Mutating a Minibinder Against Organomercurial Lyase

The surface that the binder covered on organomercurial lyase, from Pseudomonadota, consisted of a largely hydrophobic group of helices beside an exposed β-strand. The binder, a 90-residue miniprotein, laid its first strand alongside that strand and set two helices against the helical region.

Target sequence: MDKTIYSKKIAESLSSGNHPEEFATLFVTLLRQLVLGRPVSLVALDAALGWPAQKVATVLEQAPGTEYDEQGNILGLALTLRETPHVFEVEGRRLYTWCALDTLMFPVLIGKTARVASRCA

Starting binder sequence: DDDDDLLSLYGNGTVEVVWTSDDNVEKVEEMKEFFVDVARLLFGDVDVDAEVERDDDNGTVKLYMTINAEANPSVINKAAAFSPFLPDFF

In silico complex, binder last:
Amino acid sequence: MDKTIYSKKIAESLSSGNHPEEFATLFVTLLRQLVLGRPVSLVALDAALGWPAQKVATVLEQAPGTEYDEQGNILGLALTLRETPHVFEVEGRRLYTWCALDTLMFPVLIGKTARVASRCA
Amino acid sequence: DDDDDLLSLYGNGTVEVVWTSDDNVEKVEEMKEFFVDVARLLFGDVDVDAEVERDDDNGTVKLYMTINAEANPSVINKAAAFSPFLPDFF
């Protein structure tokens, strides 16, 4: 693993700080729904946010790596229902993250203690 | 009385990370240093406890981390700016 490149990428993202509050609000709302252990519909997110139809889909264009199931429901965005080597266990539910670094942030964002386990090859 | 939205944004967050590796302790110590650096980038100057322990019985090495930080709008914006965009190459 080349930590220097990874550290530069993280620092660049943090320094830019150019993501709008709408995306940050969507992200936290999505995290809270994903921890319930089911795919999250775009319609349910629009409703939860008080947004007009299709707005979540438009905002998620900023995050092209978003994972969807075949019905178009969200499986993951950094926190995911799809099995990965990075286990994120919270409130008795087993979820996953895209990388081990995500596990540092999410307990703080949701205000809950989590147990994490990652396997480094 | 109850302020559900505000309380959930500013709740106390504690994370316990147990990273198990078949690798040597030196690699896990490097990972510890990296995770502490990332925590400083994300949360600023916060309390981070990190320890590496050898589990000689299983031939593994574990990294324990505890972070005591509060979610606030700045931390949320930083996390949203980088977490969904980091590649998972490891």

All structures and binding outcomes were predicted from models of the complex, and none was measured. Each candidate carried mutations in the binder and was compared with the current lead, initially the starting design.

Candidate 1. In the Met65Pro, Ile67Leu variant, the predicted interaction with the target was weakened. Binder Met65 had rested on target Leu104, which Ile67 grazed, but the variant could not be placed reliably. Proline lacks a backbone amide hydrogen and may have disrupted the binder's third strand. The starting design was kept.

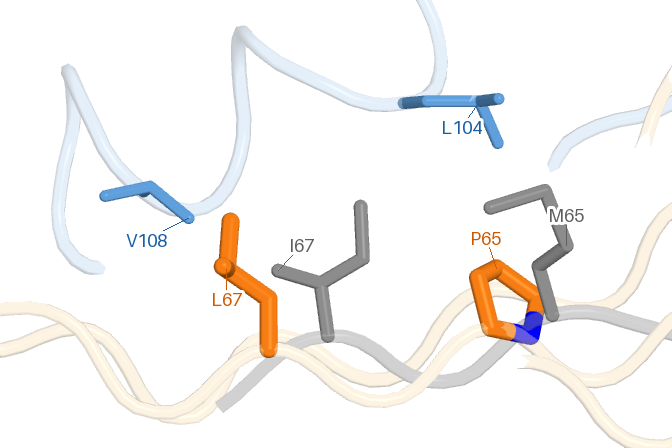
Met65Pro and Ile67Leu are shown near target Leu104 and Val108, with old side chains in gray, new ones in orange and target residues in blue. Here and below, any dashes link polar atoms that lie close in one sampled model; some don't hold up in repeat predictions, and the text doesn't count them.

Candidate 2. In terms of predicted binding, Thr14Ser, Val15Ala, Asp56Pro and Lys78Ala together improved on the current lead, and all four were carried forward. In the binder's first strand, Ala15 kept valine's contact with target Pro107, while Ser14 touched the target only lightly. In the second helix, Ala78 met target Ser13 as well as Leu14, and loop position 56 stayed clear of the interface. Smaller side chains may have allowed a closer fit.

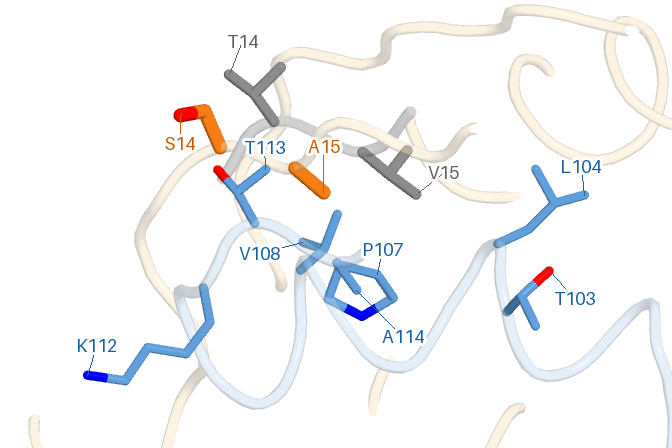
Val15Ala and Thr14Ser are shown with target Pro107, Lys112, Thr113 and Ala114.

Candidate 3. The complex bearing Trp19Tyr was predicted to be tighter, and this variant became the current lead. The tryptophan, in the binder's first strand, had only brushed target Ala100. Tyrosine packed against target Ala100 and Ser118 and hydrogen-bonded to Thr103 and the Ala100 backbone. A smaller ring with a hydroxyl apparently suited this partly polar site.

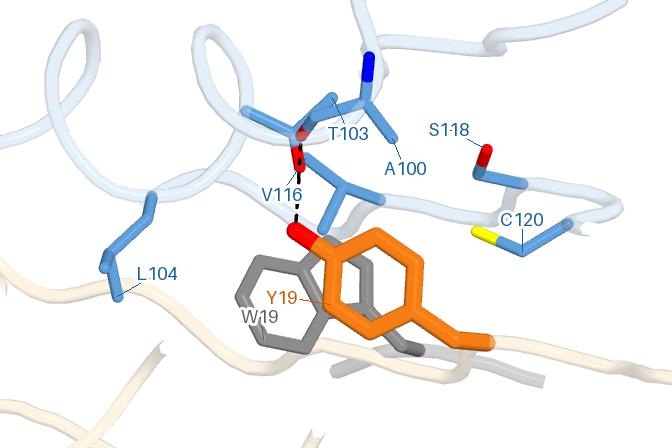
Trp19Tyr is shown with target Ala100, Thr103 and Ser118.

Candidate 4. Leu6Asp, Tyr10His and Val75Thr tied with the current lead in predicted binding and were not adopted. Binder position 6 lost its contact with target Leu49, and position 75 its faint ones with Leu14 and Leu109. Binder His10 gained a backbone hydrogen bond to target Arg32, which perhaps offset these losses.

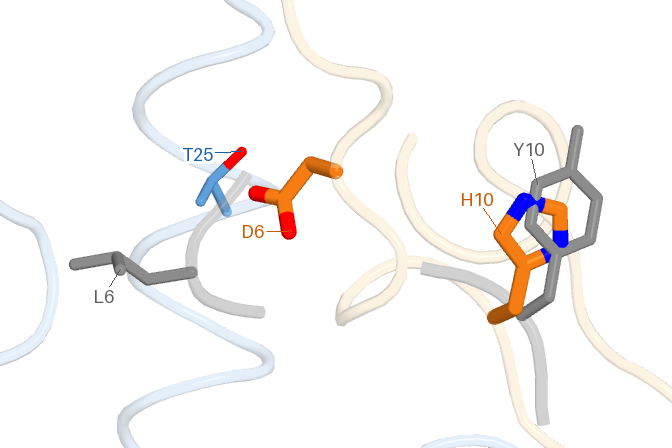
Leu6Asp and Tyr10His are shown near target Thr25, with the old binder overlaid on the new pose.

Candidate 5. Glu70Ile was expected to leave binding as it was, and the current lead stood. Both side chains at this position in the binder's third strand merely grazed target Val108, so the added hydrophobicity apparently had little to act on.

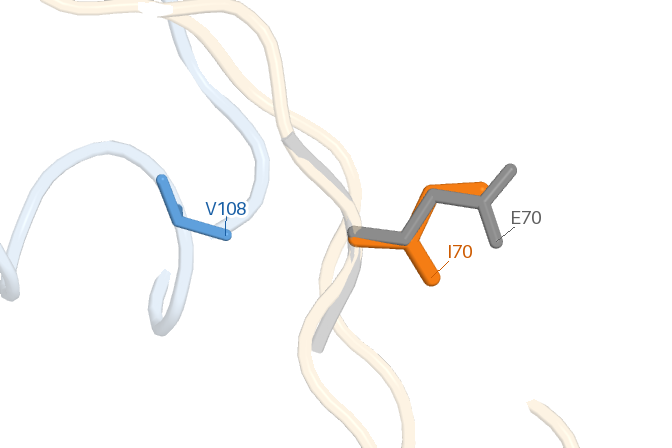
Glu70Ile is shown beside target Val108.

Candidate 6. With Ser74Gly, Ile76Arg, Phe82Ile and Phe89Tyr, the modelled interaction was weakened. Binder Arg76 added a salt bridge to target Glu21, and Ile82 reached Met105. However, Gly74 gave up serine's hydrogen bond to the backbone of target Gly17, and Tyr89 kept target Met1 but lost Lys3 and Tyr6. The losses seemingly outweighed the gains, and the set was dropped.

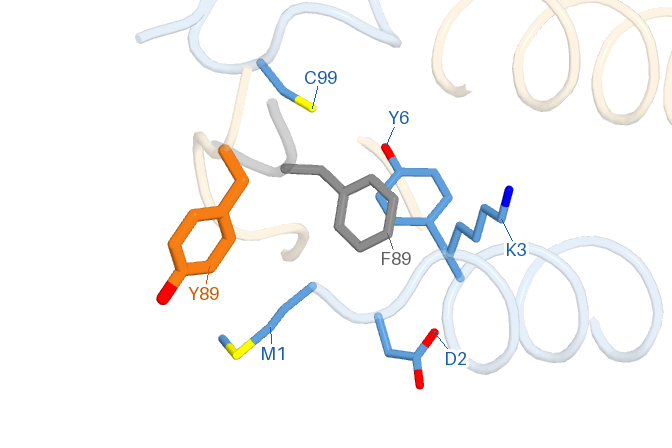
Phe89Tyr is shown with target Met1, Lys3 and Tyr6.

Candidate 7. Gly13Ala, Lys27Glu and Leu41Ala were a large step backward in predicted binding and were discarded. In the binder's first helix, Glu27 lost lysine's hydrogen bond to the backbone of target Ala121, and Ala41 no longer reached Ser7. Binder Ala13 pressed on target Gly111, while neighboring Ser14 lost its backbone bond to target Lys112. The added methyl may have pushed the strands apart.

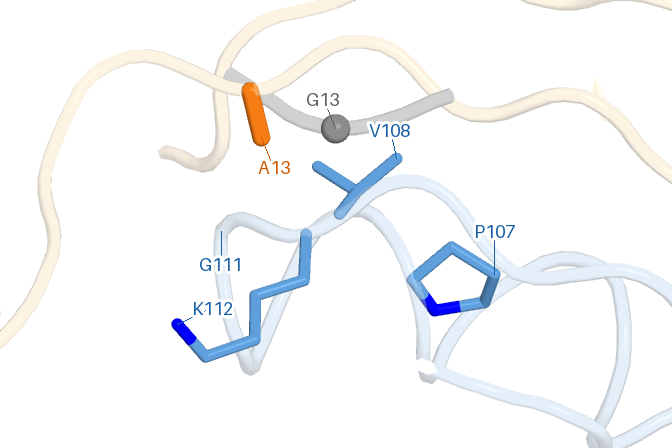
Gly13Ala is shown with target Pro107, Val108, Gly111 and Lys112.

Candidate 8. The complex bearing Leu7Ser, Gly11Val and Leu42Arg was predicted to be far looser, so none was retained. Binder Leu42, in the first helix, had lain against target Ile10, Leu14 and Met105, of which arginine kept only Met105. Binder Ser7 lost target Thr29, Val11 met Leu109, and the whole binder shifted. A charge was probably ill suited to the nonpolar patch around position 42.

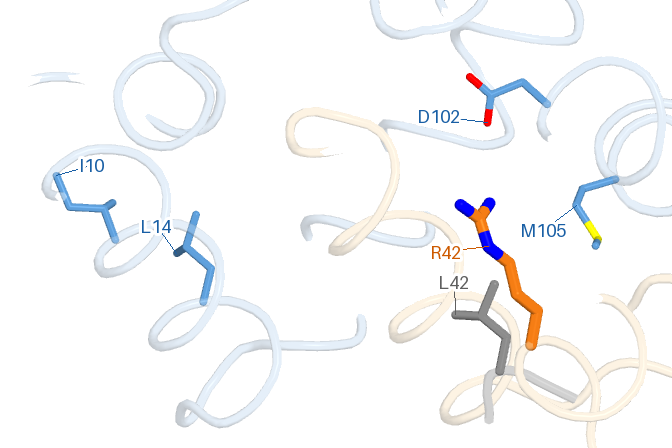
Leu42Arg is shown with target Ile10, Leu14 and Met105.

Candidate 9. For Ser14Glu, Ala15Lys, Ala79Leu and Phe85Leu, the predicted advantage lay heavily with the current lead. Binder Ser14 had paired with the backbone of target Lys112 and Ala114, Ala15 had rested on Pro107, Ala79 on Leu109, and Phe85 on Phe23 and Ala63. No dependable arrangement emerged for the variant, so crowding by the three larger side chains remained only a possible explanation.

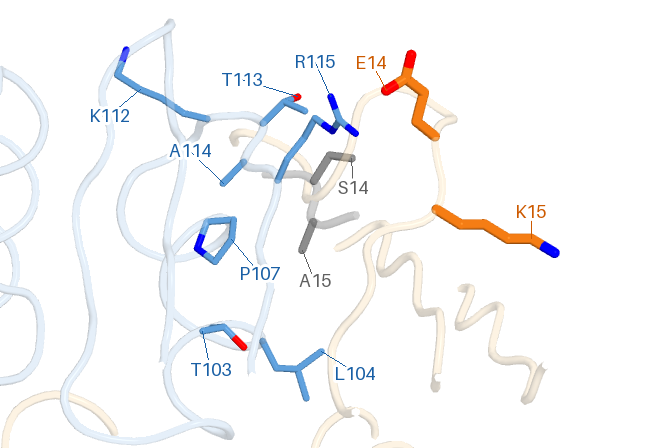
Ser14Glu and Ala15Lys are overlaid on the earlier design's pose, near target Pro107, Lys112, Thr113 and Ala114.

Candidate 10. Tyr10Phe, Ile76Val and Ser83Gln were expected to weaken binding and were set aside. Binder Phe10 gained target Val28 and Leu109, and Val76 kept isoleucine's contacts. In the binder's second helix, Gln83 exchanged serine's contacts with target Asp102 and Phe106 for one with Phe27. Glutamine may have been too long for this site.

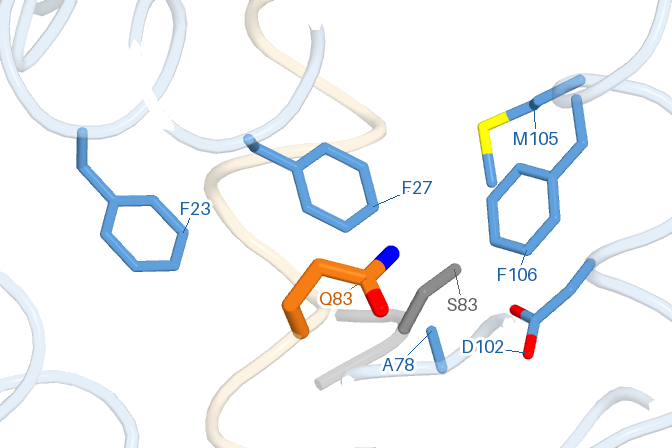
Ser83Gln is shown with target Phe27, Asp102 and Phe106.

Candidate 11. In the Ala15Phe, Ile67Val, Ala78Glu, Ala80Glu variant, the predicted interaction was greatly weakened, and the current lead remained. No reliable complex was obtained. Binder Ala80 had nestled among target Phe23, Ala24 and Phe27, and Ala78 against Ser13 and Leu14, both unpromising places for a carboxylate. Binder Phe15 may also have crowded target Pro107, whereas position 67 had made little contact.

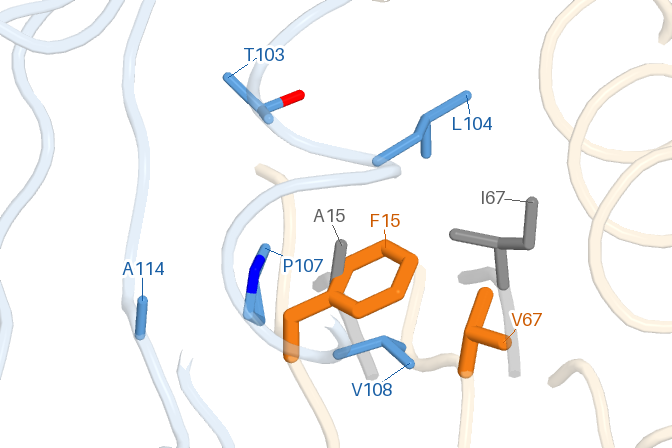
Ala15Phe and Ile67Val are shown near target Leu104 and Pro107.

Candidate 12. In predicted binding, Ala15Val, Glu16Asp and Phe89Leu were a step backward and were not kept. Binder Asp16 preserved the strand pairing but lost glutamate's salt bridge to target Arg115, plausibly because it was shorter. Binder Val15 added target Val116, and Leu89 traded Met1 and Lys3 for Cys99 and Leu101.

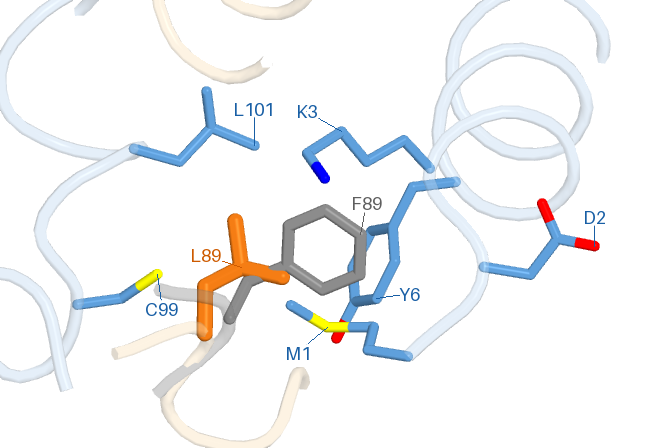
Phe89Leu is shown with target Met1, Lys3, Tyr6, Cys99 and Leu101.

Candidate 13. The complex bearing Val18Arg, Asp22Trp, Glu30Tyr and Ala80Phe was computed to be far looser, and the set was abandoned. Its geometry was too uncertain to interpret. Binder Val18 had paired with the target strand, and Glu30 had made little contact. Tryptophan could not reproduce the salt bridge from binder Asp22 to target Arg119, and phenylalanine may have overfilled the hollow occupied by binder Ala80.

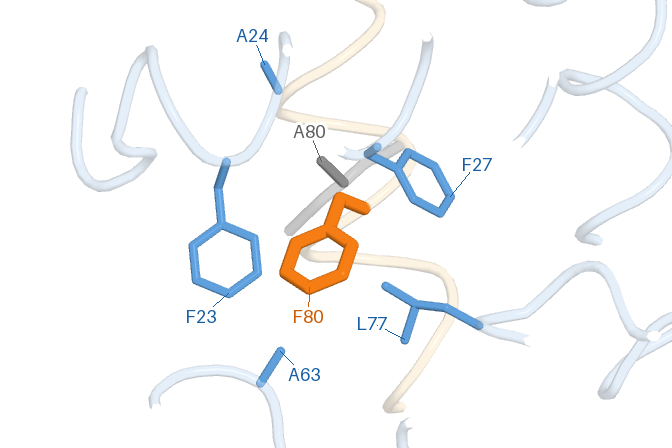
Ala80Phe is shown with target Phe23, Ala24 and Phe27.

Candidate 14. Against Glu16Ser, Ala79Arg and Phe85Leu, the current lead held a large predicted advantage and was retained. Binder Ser16 lacked the salt bridge to target Arg115. Binder Arg79 formed one with target Asp102 but left Leu109, while Leu85 moved from Phe23 and Ala63 to Tyr6 and Lys9. These exchanges suggested that the binder's second helix had been unseated.

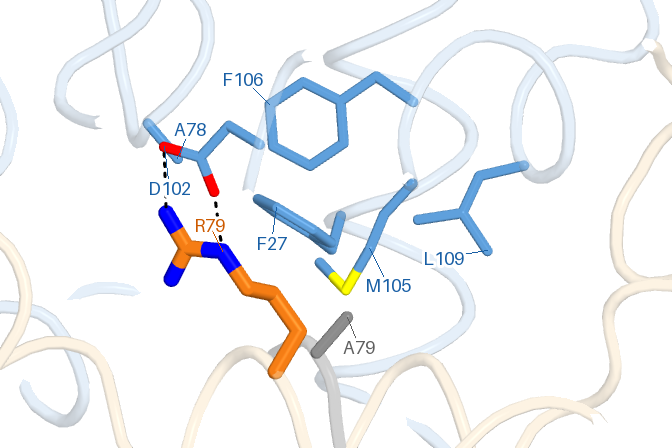
Ala79Arg is shown with target Asp102, Met105, Phe106 and Leu109.

Candidate 15. Ala69Tyr was expected to weaken binding, so alanine stayed. In the binder's third strand it had touched only target Val108, whereas tyrosine added Pro107 and Gly111 and hydrogen-bonded to the backbone of Pro107 and Lys112. However, binder Ser14 lost its backbone bond to target Lys112, and binder Tyr19 its bond to Thr103. The ring apparently made its contacts at the first strand's expense.

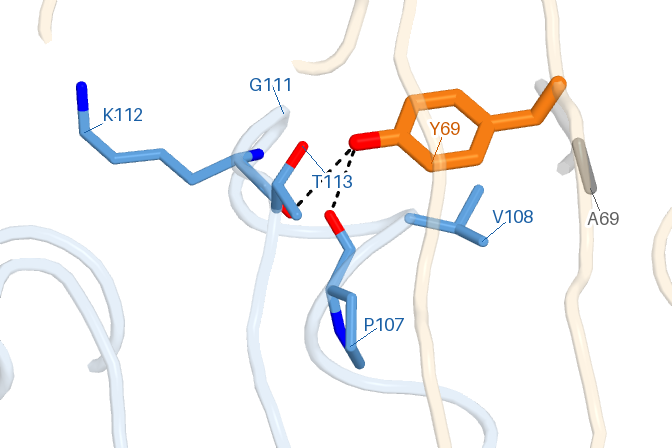
Ala69Tyr is shown with target Pro107, Val108, Gly111 and Lys112.

Candidate 16. In the Val17Ala, Phe34His variant, the predicted interaction was strengthened, and both mutations were carried forward. Binder Ala17 still touched target Val116. In the first helix, His34 kept target Lys3 and Tyr6 but released Leu101. Binder Phe82 gained target Met105, yet hydrogen bonds to the backbone of target Ala100 and Ala121 disappeared. The contacts did not readily explain the improvement.

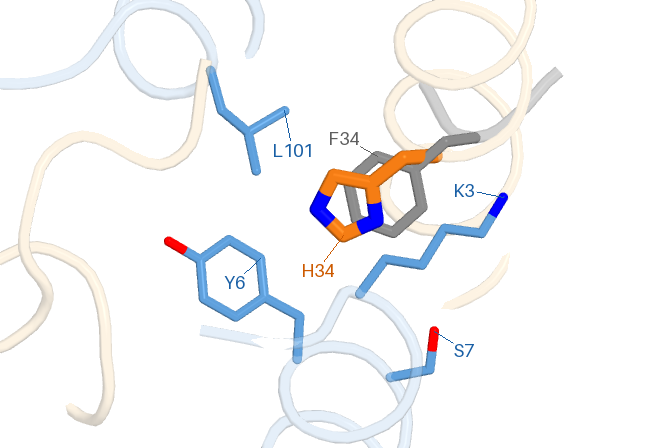
Phe34His is shown with target Lys3, Tyr6 and Leu101.

Candidate 17. Asp1Gln, Asn77Lys and Phe82Val improved predicted binding and gave a new current lead. Binder position 1 made no lasting contact. In the second helix, Lys77 gave up asparagine's hydrogen bonds to the target backbone and lay against target Glu21 and Ala24, where the nearby acid may have favored a positive charge. Binder Val82 kept target Lys9 and Ile10 and exchanged Met105 for Tyr6.

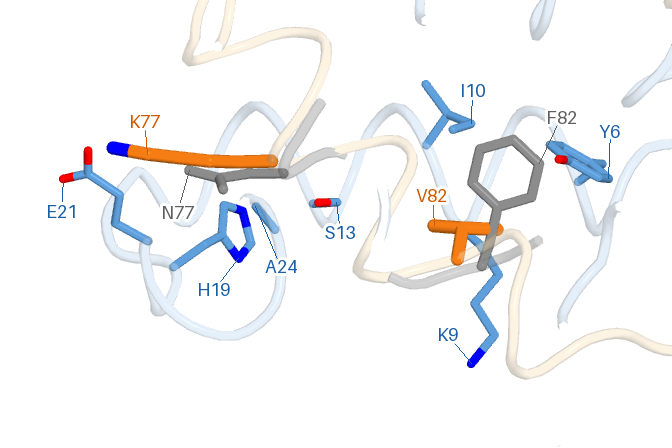
Asn77Lys and Phe82Val are shown with target Tyr6, Lys9, Ile10, Glu21 and Ala24.

Candidate 18. The complex bearing Ser83Ala, Pro84Val and Phe90Gln was predicted to be tighter, and all three were adopted. Binder Ala83 stayed on target Phe106 without serine's hydrogen bonds to Tyr6 and Asp102, suggesting that small size mattered more than the hydroxyl. Binder Val84 kept proline's contacts with target Phe23, Phe27 and Leu77. At the binder's C-terminus, Gln90 settled against target Cys99 and Leu101, where phenylalanine had made only glancing contact.

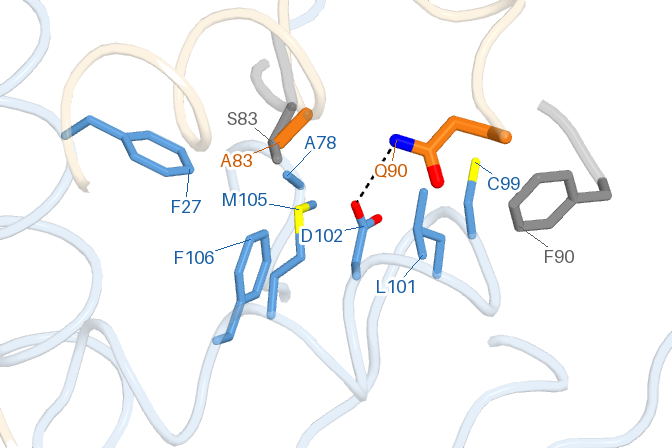
Phe90Gln and Ser83Ala are shown with target Cys99, Leu101, Asp102 and Phe106, with the old binder overlaid on the new pose.

Candidate 18 was the best design overall, combining the mutations of candidates 2, 3, 16, 17 and 18. Its interface was modelled with confidence, and its predicted binding was far better than that of the starting design.

Final binder sequence: QDDDDLLSLYGNGSAEAVYTSDDNVEKVEEMKEHFVDVARLLFGDVDVDAEVERDPDNGTVKLYMTINAEANPSVIKAAAAVAVFLPDFQ

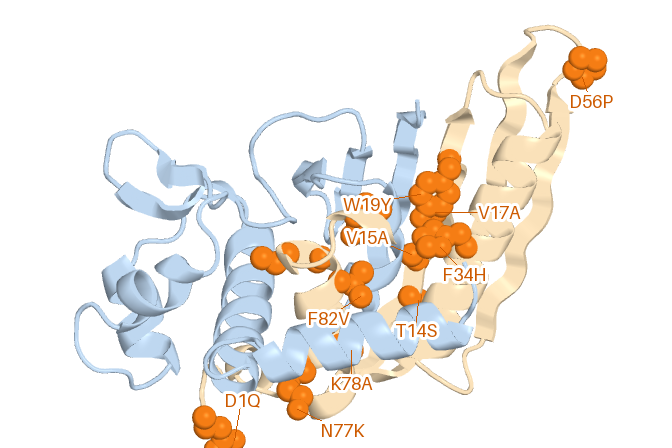
The final complex is shown with the target in pale blue, the binder in pale orange and side chains that differ from the start as orange spheres.

The predictions favored a binder whose residues 14 to 20 paired, backbone to backbone, with target residues 112 to 120. Along that strand they favored alanine at binder positions 15 and 17 and tyrosine at 19, reaching target Thr103. Binder Glu16 and Asp22 supplied acidic partners for target Arg115 and Arg119.

On the helical surface, the favored design set binder Phe35, Val38, Leu42 and Met65 against target Leu101, Leu104 and Met105, and binder Leu41 and Val82 against Ile10. Small nonpolar Ala80, Ala83 and Val84, together with Phe85, covered the aromatic patch of target Phe23, Phe27 and Phe106. Polar residues served at the margins, with binder His34 bonding to target Tyr6 and binder Lys77 forming a salt bridge with Glu21.

The predictions disfavored tyrosine at binder position 69, despite its extra contacts. They also disfavored variants with larger side chains at 15, 79, 80 or 83, a charge at 42, proline at 65, or no glutamate at 16. Only the changes at 19, 69 and 70 were tested alone, so the other preferences remained inferences from grouped mutations.